# Tuning a minibinder for a DUF4426 protein

The target is a DUF4426 domain-containing protein from Xanthomonadaceae.

Target sequence: MLRAASGAAPGLLLAALMLAGCGGATPPEGHANATMQEAAVTAGDVSIRASVVPTASLNPAVADRYGIPPGPGSVMLLVGVRQGPPMREAALPARISATATDLRGVRSRIEMREIRTGDLVDYVGTLRMRPPETLRFELQVEHAAGAPSRLTFSRDIYPQP

Starting binder sequence: SKEEEEKEAVKIYFKLLKILTEAEKRAAKGDKEGKKIAEIPEPIVKELQKKYHRPITKYLGQN

Here is the predicted structure of the unmutated complex.
């Protein structure tokens, strides 16, 4: 009974790992999925991730570093563009065109700028708006690793307490 | 737990980010002490951002 592990070994474990691998390839984060979920798209080894955060609730250190004054009538759009295998991704320089459209069909352009922390690069922009509001974001991301990437998602923005 | 570990790492990240940002502002004005101070938190901030990228993003809007 001391070495009963031989029967549980290779084939079943490999099958389980392959199933977990398939299910885990790009799992959404299992927390705050409905409200704080990153929007993401992957093409080849390029991944693009976007988050929308009301500026009134930004951590003060983040607001200061990003040069974003917190306020009740704006959101931050944060976009990361990475290239490479998981765990060894590197920042991929990009040119980002971003718009937000409200439920009335009014489109607003979001000016994006580059923020560096060492060799990590993110892109940030702000948009004035009046909560509560539903916004549809459309991103076109131009980079040297291939055809431009597109990412479209919607967010419901609520007044902050 | 993993959630508690992540929350603690994110708290440390934001504290170090504040120190780094202030030191970099001093250095940009030509203050040599600012550059020396930045050398301590900068590598740690980079490693925390790399390792805890998703939890950090989750907590960007929580003070």

All structures and binding effects here are computed predictions, not measurements.

## 1. What does glutamine do at binder position 61?

G61Q makes predicted binding much weaker than for the starting design, our first baseline. G61, in the binder's second helix, only grazes the target's V53, S57 and L58. The variant has no reliable docked structure, so the cause is unclear.

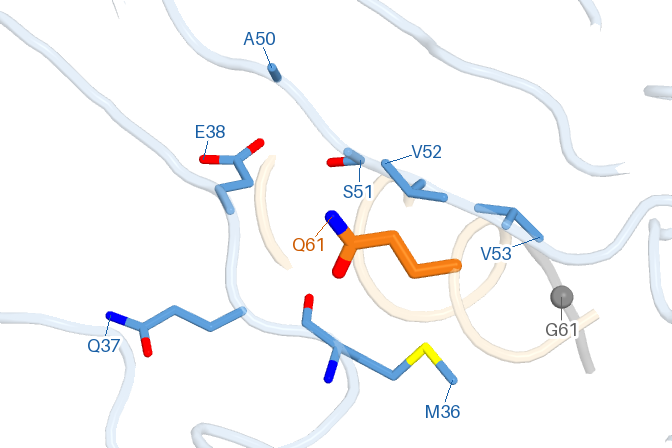
G61Q overlaid on the baseline pose near target M36, V52 and V53, with the old side chain gray, the new one orange and target residues blue. Throughout, dashed lines are the polar contacts of just the one model drawn; some don't hold up in repeat predictions, and the text doesn't count them.

## 2. How does isoleucine compare with threonine at 21?

T21I is expected to reduce affinity sharply. T21, in the first helix, rests against the target's R65 and hydrogen-bonds to it. Isoleucine is also branched but lacks a hydroxyl, so the polar contact probably matters.

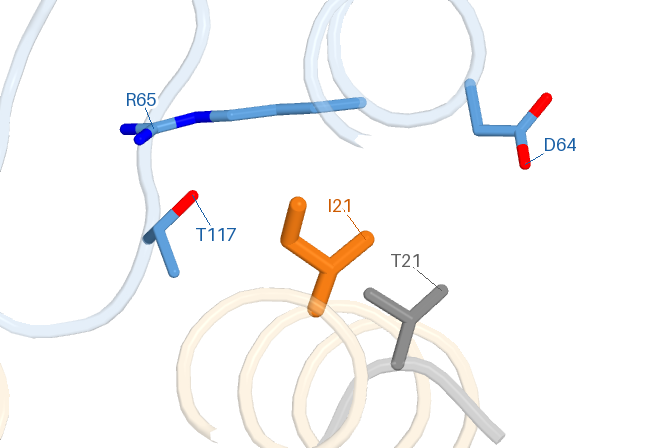
T21I beside target D64 and R65.

## 3. What happens with aspartate at 17?

With L17D, predicted binding is far weaker. L17, also in the first helix, nestles against the target's A61, V62 and R65. A short, charged side chain likely cannot replace that hydrophobic packing.

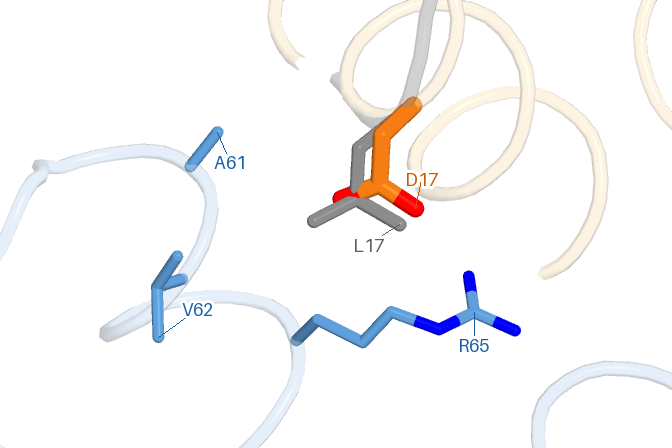
L17D on the baseline pose, with target A61, V62 and R65.

## 4. What if the charge at 46 is reversed?

K46E is expected to enhance affinity and becomes the baseline. K46, in the second helix, touched the target's G118 and formed a salt bridge with D119. E46 lies along that loop from G118 to L120 and hydrogen-bonds to the D119 backbone.

Elsewhere, binder E42 gains a hydrogen bond to the target's G118 backbone, while binder L20 and T21 pick up contact with R65 and D64, respectively. These gains may outweigh having like charges close together.

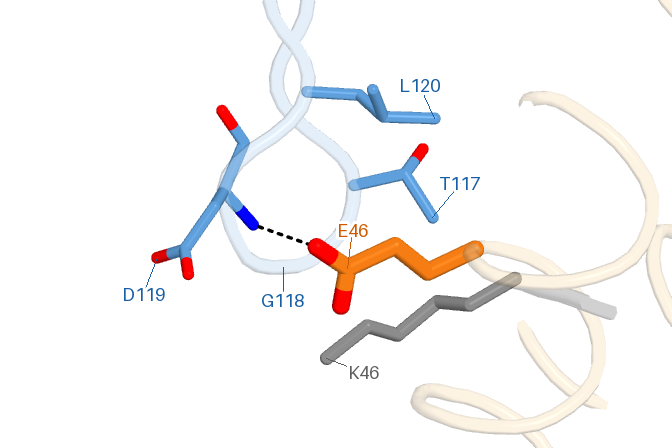
K46E and the target stretch from T117 to L120.

## 5. How do tyrosines at 17 and 25 combine with leucine at 61?

Predicted binding is much weaker for L17Y/K25Y/G61L, which finds no dependable pose. The mutations enlarge the packing residue at 17, remove K25's salt bridge to the target's D64 and add bulk at 61. Any could be responsible.

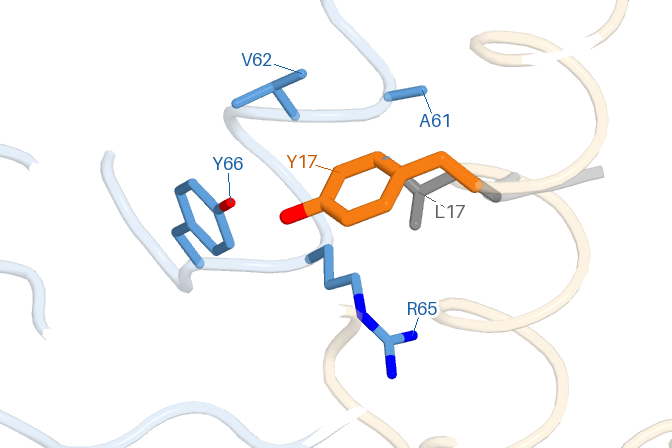
L17Y overlaid near target A61, V62, R65 and Y66.

## 6. What does an aromatic ring do at 58?

K58F is expected to reduce affinity greatly. K58, in the second helix, has no consistent contact with the target, so lost contacts do not explain the result.

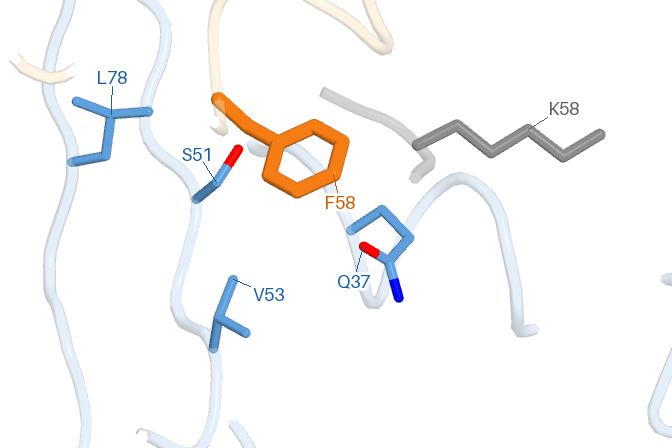
K58F on the baseline pose, near target Q37, S51, V53 and L78.

## 7. What follows from leucine, proline and valine in the second helix?

For E46L/K50P/G61V, predicted binding is far weaker. Leucine cannot make E46's hydrogen bond to the target's D119 backbone, and proline replaces a lysine that leans on the target's L120. Proline also tends to break helices, though its effect is inseparable from the other mutations.

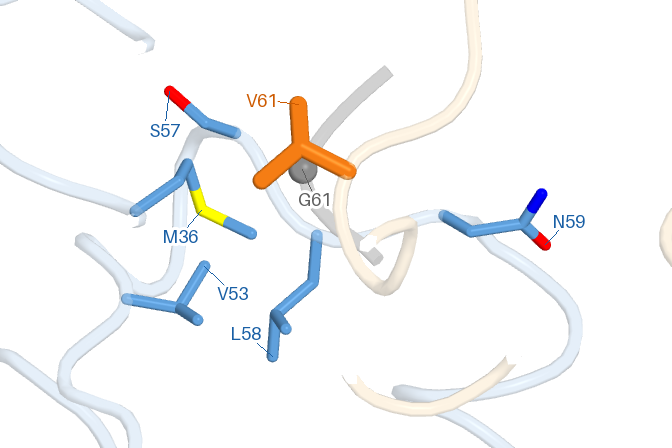
G61V among target M36, V53, S57, L58 and N59.

## 8. How does glutamate fare at 17?

L17E, too, is expected to reduce affinity steeply. Glutamate reaches further than aspartate, yet no convincing complex emerges. The patch around the target's A61 and V62 seems to favor a nonpolar partner, even with R65 next door.

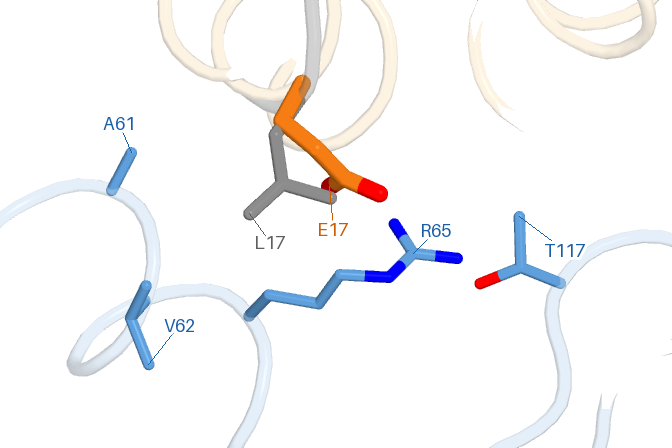
L17E overlaid beside target A61, V62 and R65.

## 9. What about phenylalanine at 21?

T21F leaves predicted binding much weaker. The baseline threonine touches the target's D64 and R65 and hydrogen-bonds to the latter. Both replacements tried here are larger and nonpolar, suggesting that this charged spot prefers something small and polar.

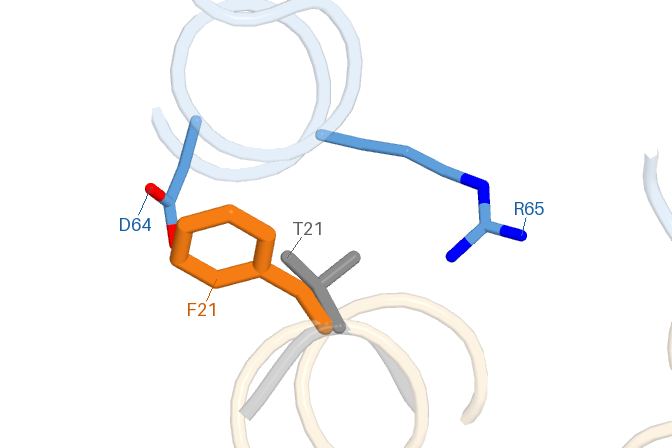
T21F on the baseline pose, with target D64 and R65.

## 10. What does isoleucine do at 57?

Predicted binding is stronger with T57I, which joins K46E in the baseline. T57, in the second helix, rested on the target's E38, whereas I57 lightly brushes E38, S51 and L78. A nonpolar side chain may suit the strand surface around L78, though the contact is slight. Binder N63 also gains a backbone-to-backbone hydrogen bond with the target's S57, while binder L60 loses contact with V53.

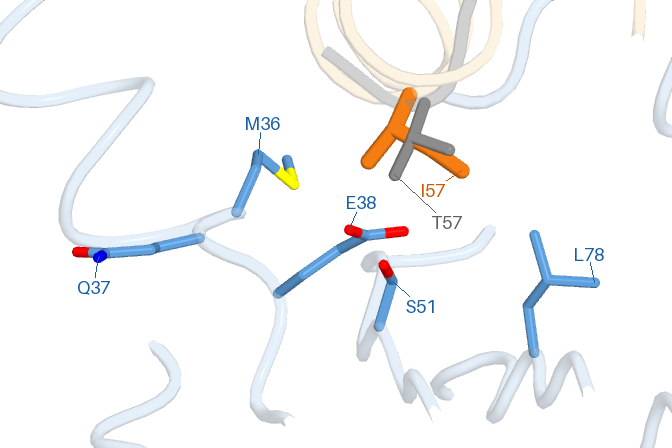
T57I near target E38, S51 and L78.

## 11. How do changes at 18, 42 and 61 work together?

K18G/E42L/G61Q is expected to reduce affinity severely. In the baseline, K18 skims the target's A61, E42 hydrogen-bonds to the G118 backbone, and G61's backbone hydrogen-bonds to S57. The variant does not dock reliably, and this result alone cannot single out a cause.

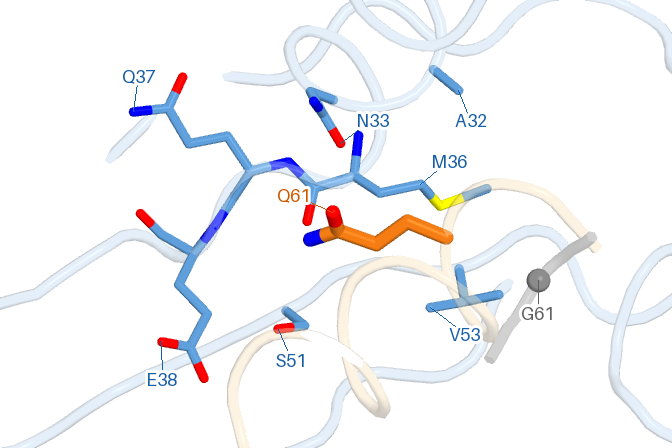
G61Q overlaid near target M36, S51 and V53.

## 12. What does glutamine at 61 do alone on this baseline?

G61Q again makes predicted binding far weaker, enough by itself to account for the previous result. In this setting, glutamine may disturb the placement that lets G61's backbone bond to the target's S57.

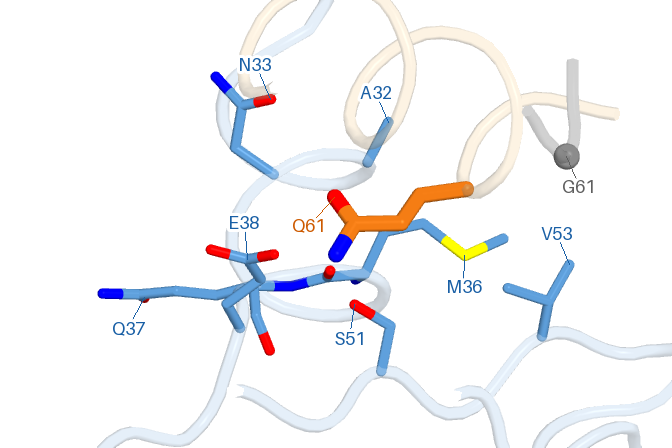
G61Q on the baseline pose, near target N33, M36 and V53.

## 13. And leucine at 42 alone?

E42L leaves predicted binding about the same and is not kept. Leucine trades the hydrogen bond to the target's G118 backbone for packing against T117 and G118. Binder V45 and E46 lose their packing on T117 and D119, respectively, so gains and losses may cancel.

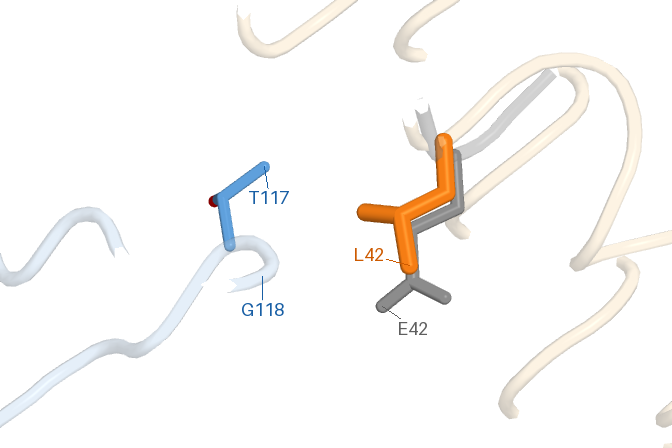
E42L beside target T117 and G118.

## 14. What if the charge at 22 is flipped?

E22K is expected to leave affinity essentially unchanged, so the baseline stands. Neither side chain keeps in contact with the target from this first-helix position, which probably explains the indifference.

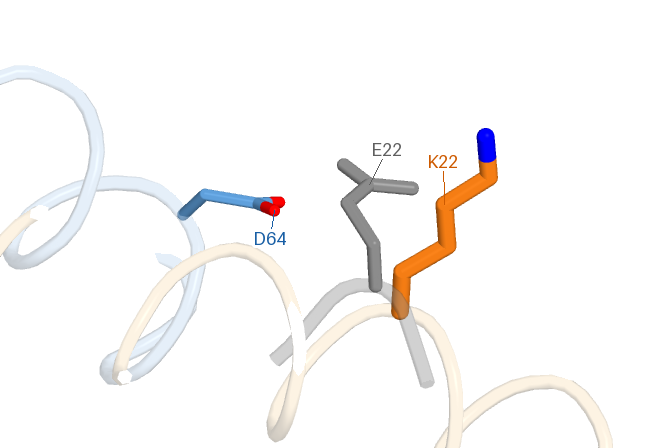
E22K with target D64.

## 15. How does proline behave at 57?

Predicted binding is much weaker with I57P. Isoleucine's contacts with the target's E38, S51 and L78 are light, so a distorted helix is the likelier cause: proline lacks the backbone NH that helical hydrogen bonding needs.

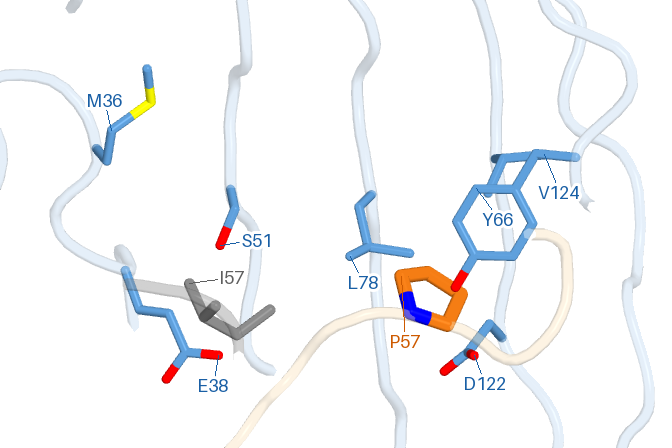
I57P overlaid near target E38, S51 and L78.

## 16. What comes of three substitutions in the first helix?

E3D/L17R/L20V is expected to reduce affinity drastically. E3 has no lasting target contact, but both leucines pack against the target's R65. Arginine at 17 would bring a like charge there, and valine shortens the reach at 20. L17R fits the pattern of the other charged replacements, although it is not tested alone.

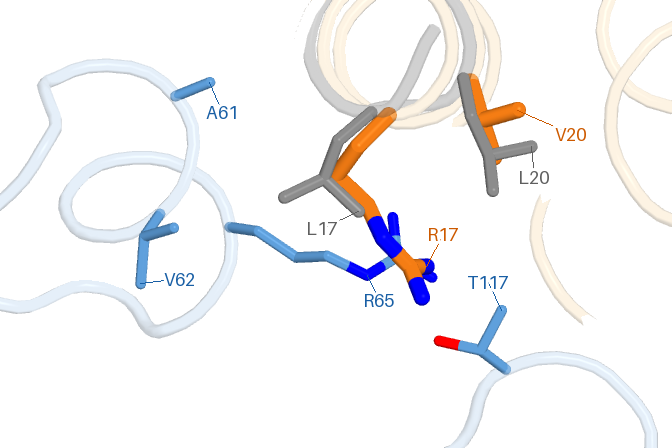
L17R and L20V on the baseline pose, with target A61, V62 and R65.

## 17. What happens when 24, 50 and 58 become neutral?

E24Y/K50N/K58L makes predicted binding far weaker. It removes E24's salt bridge to the target's R65, shortens the side chain resting on L120, and replaces a lysine that grazes N33. With no trustworthy pose, their shares remain unknown.

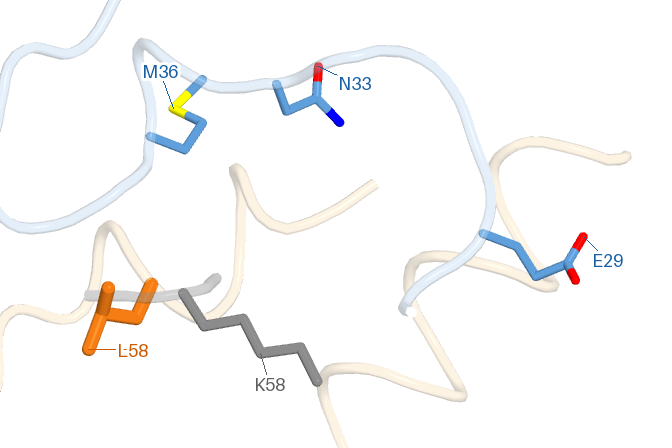
K58L near target E29, N33 and M36.

## 18. How does glutamine at 61 fare alongside changes at 49 and 53?

Q49G/H53R/G61Q is expected to enhance affinity and becomes the baseline. Q49 packed against the target's L120 and hydrogen-bonded to D122, while G49 just brushes L120. Position 53 swaps histidine's hydrogen bond to the target's E38 for arginine's salt bridge to D122. Q61, in place of glycine's bond to S57, hydrogen-bonds to the backbones of the target's M36 and V52 and packs against M36 and V53.

The loop contacts shift too. Binder K50 gains a salt bridge with D119, though it nears the like-charged R82. Binder E46 moves from L120 toward T117 and escapes D119's charge, and binder E42 loses its bond to G118.

Since G61Q alone sharply weakens predicted binding on this same background, the changes at 49 and 53 may let the helix settle where glutamine fits. No single mutation can take the credit.

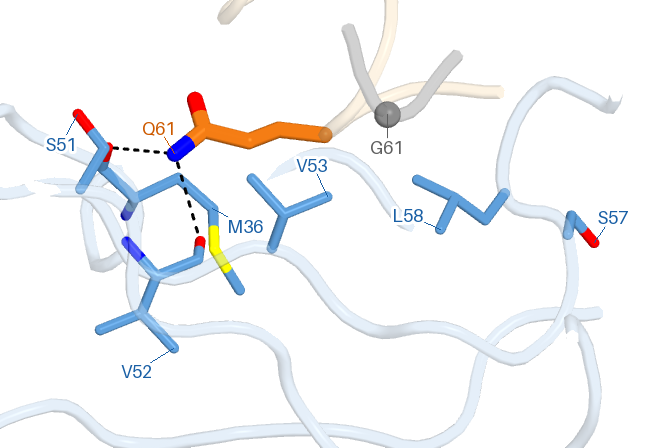
G61Q among target M36, V52, V53 and S57.

## What does this target want from a binder?

The best design carries K46E/Q49G/H53R/T57I/G61Q. It has a confidently modelled interface, and its predicted binding is much stronger than the starting design's.

Final binder sequence: SKEEEEKEAVKIYFKLLKILTEAEKRAAKGDKEGKKIAEIPEPIVEELGKKYRRPIIKYLQQN

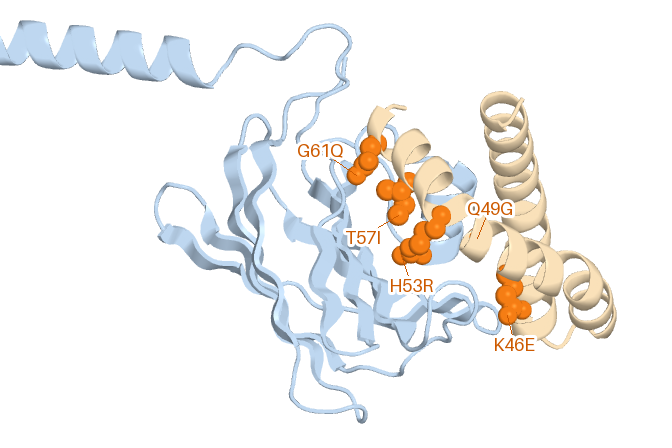
The final complex, with the target pale blue, the binder pale orange and changed side chains as orange spheres.

Against the target's helix, the predictions favor leucine at binder position 17, covering A61, V62 and R65, and a small hydrogen-bonding threonine at 21. Binder F14, L20 and L60 add hydrophobic packing, while binder E24 and K25 pair with R65 and D64, though none of these five is tested alone.

Along the binder's second helix, the predictions favor glutamate at 46 for the target's D119 backbone and nonpolar isoleucine at 57 for S51 and L78. Binder K50, R53 and R54 meet the target's acidic D119, D122 and E38. Glutamine at 61 reaches the target's backbone, but is favored only in the company of G49 and R53. Positions 22 and 42 tolerate the swaps tried.

The predictions argue against charge at 17, larger nonpolar side chains at 21, phenylalanine at 58, proline within the second helix, and glutamine at 61 on its own.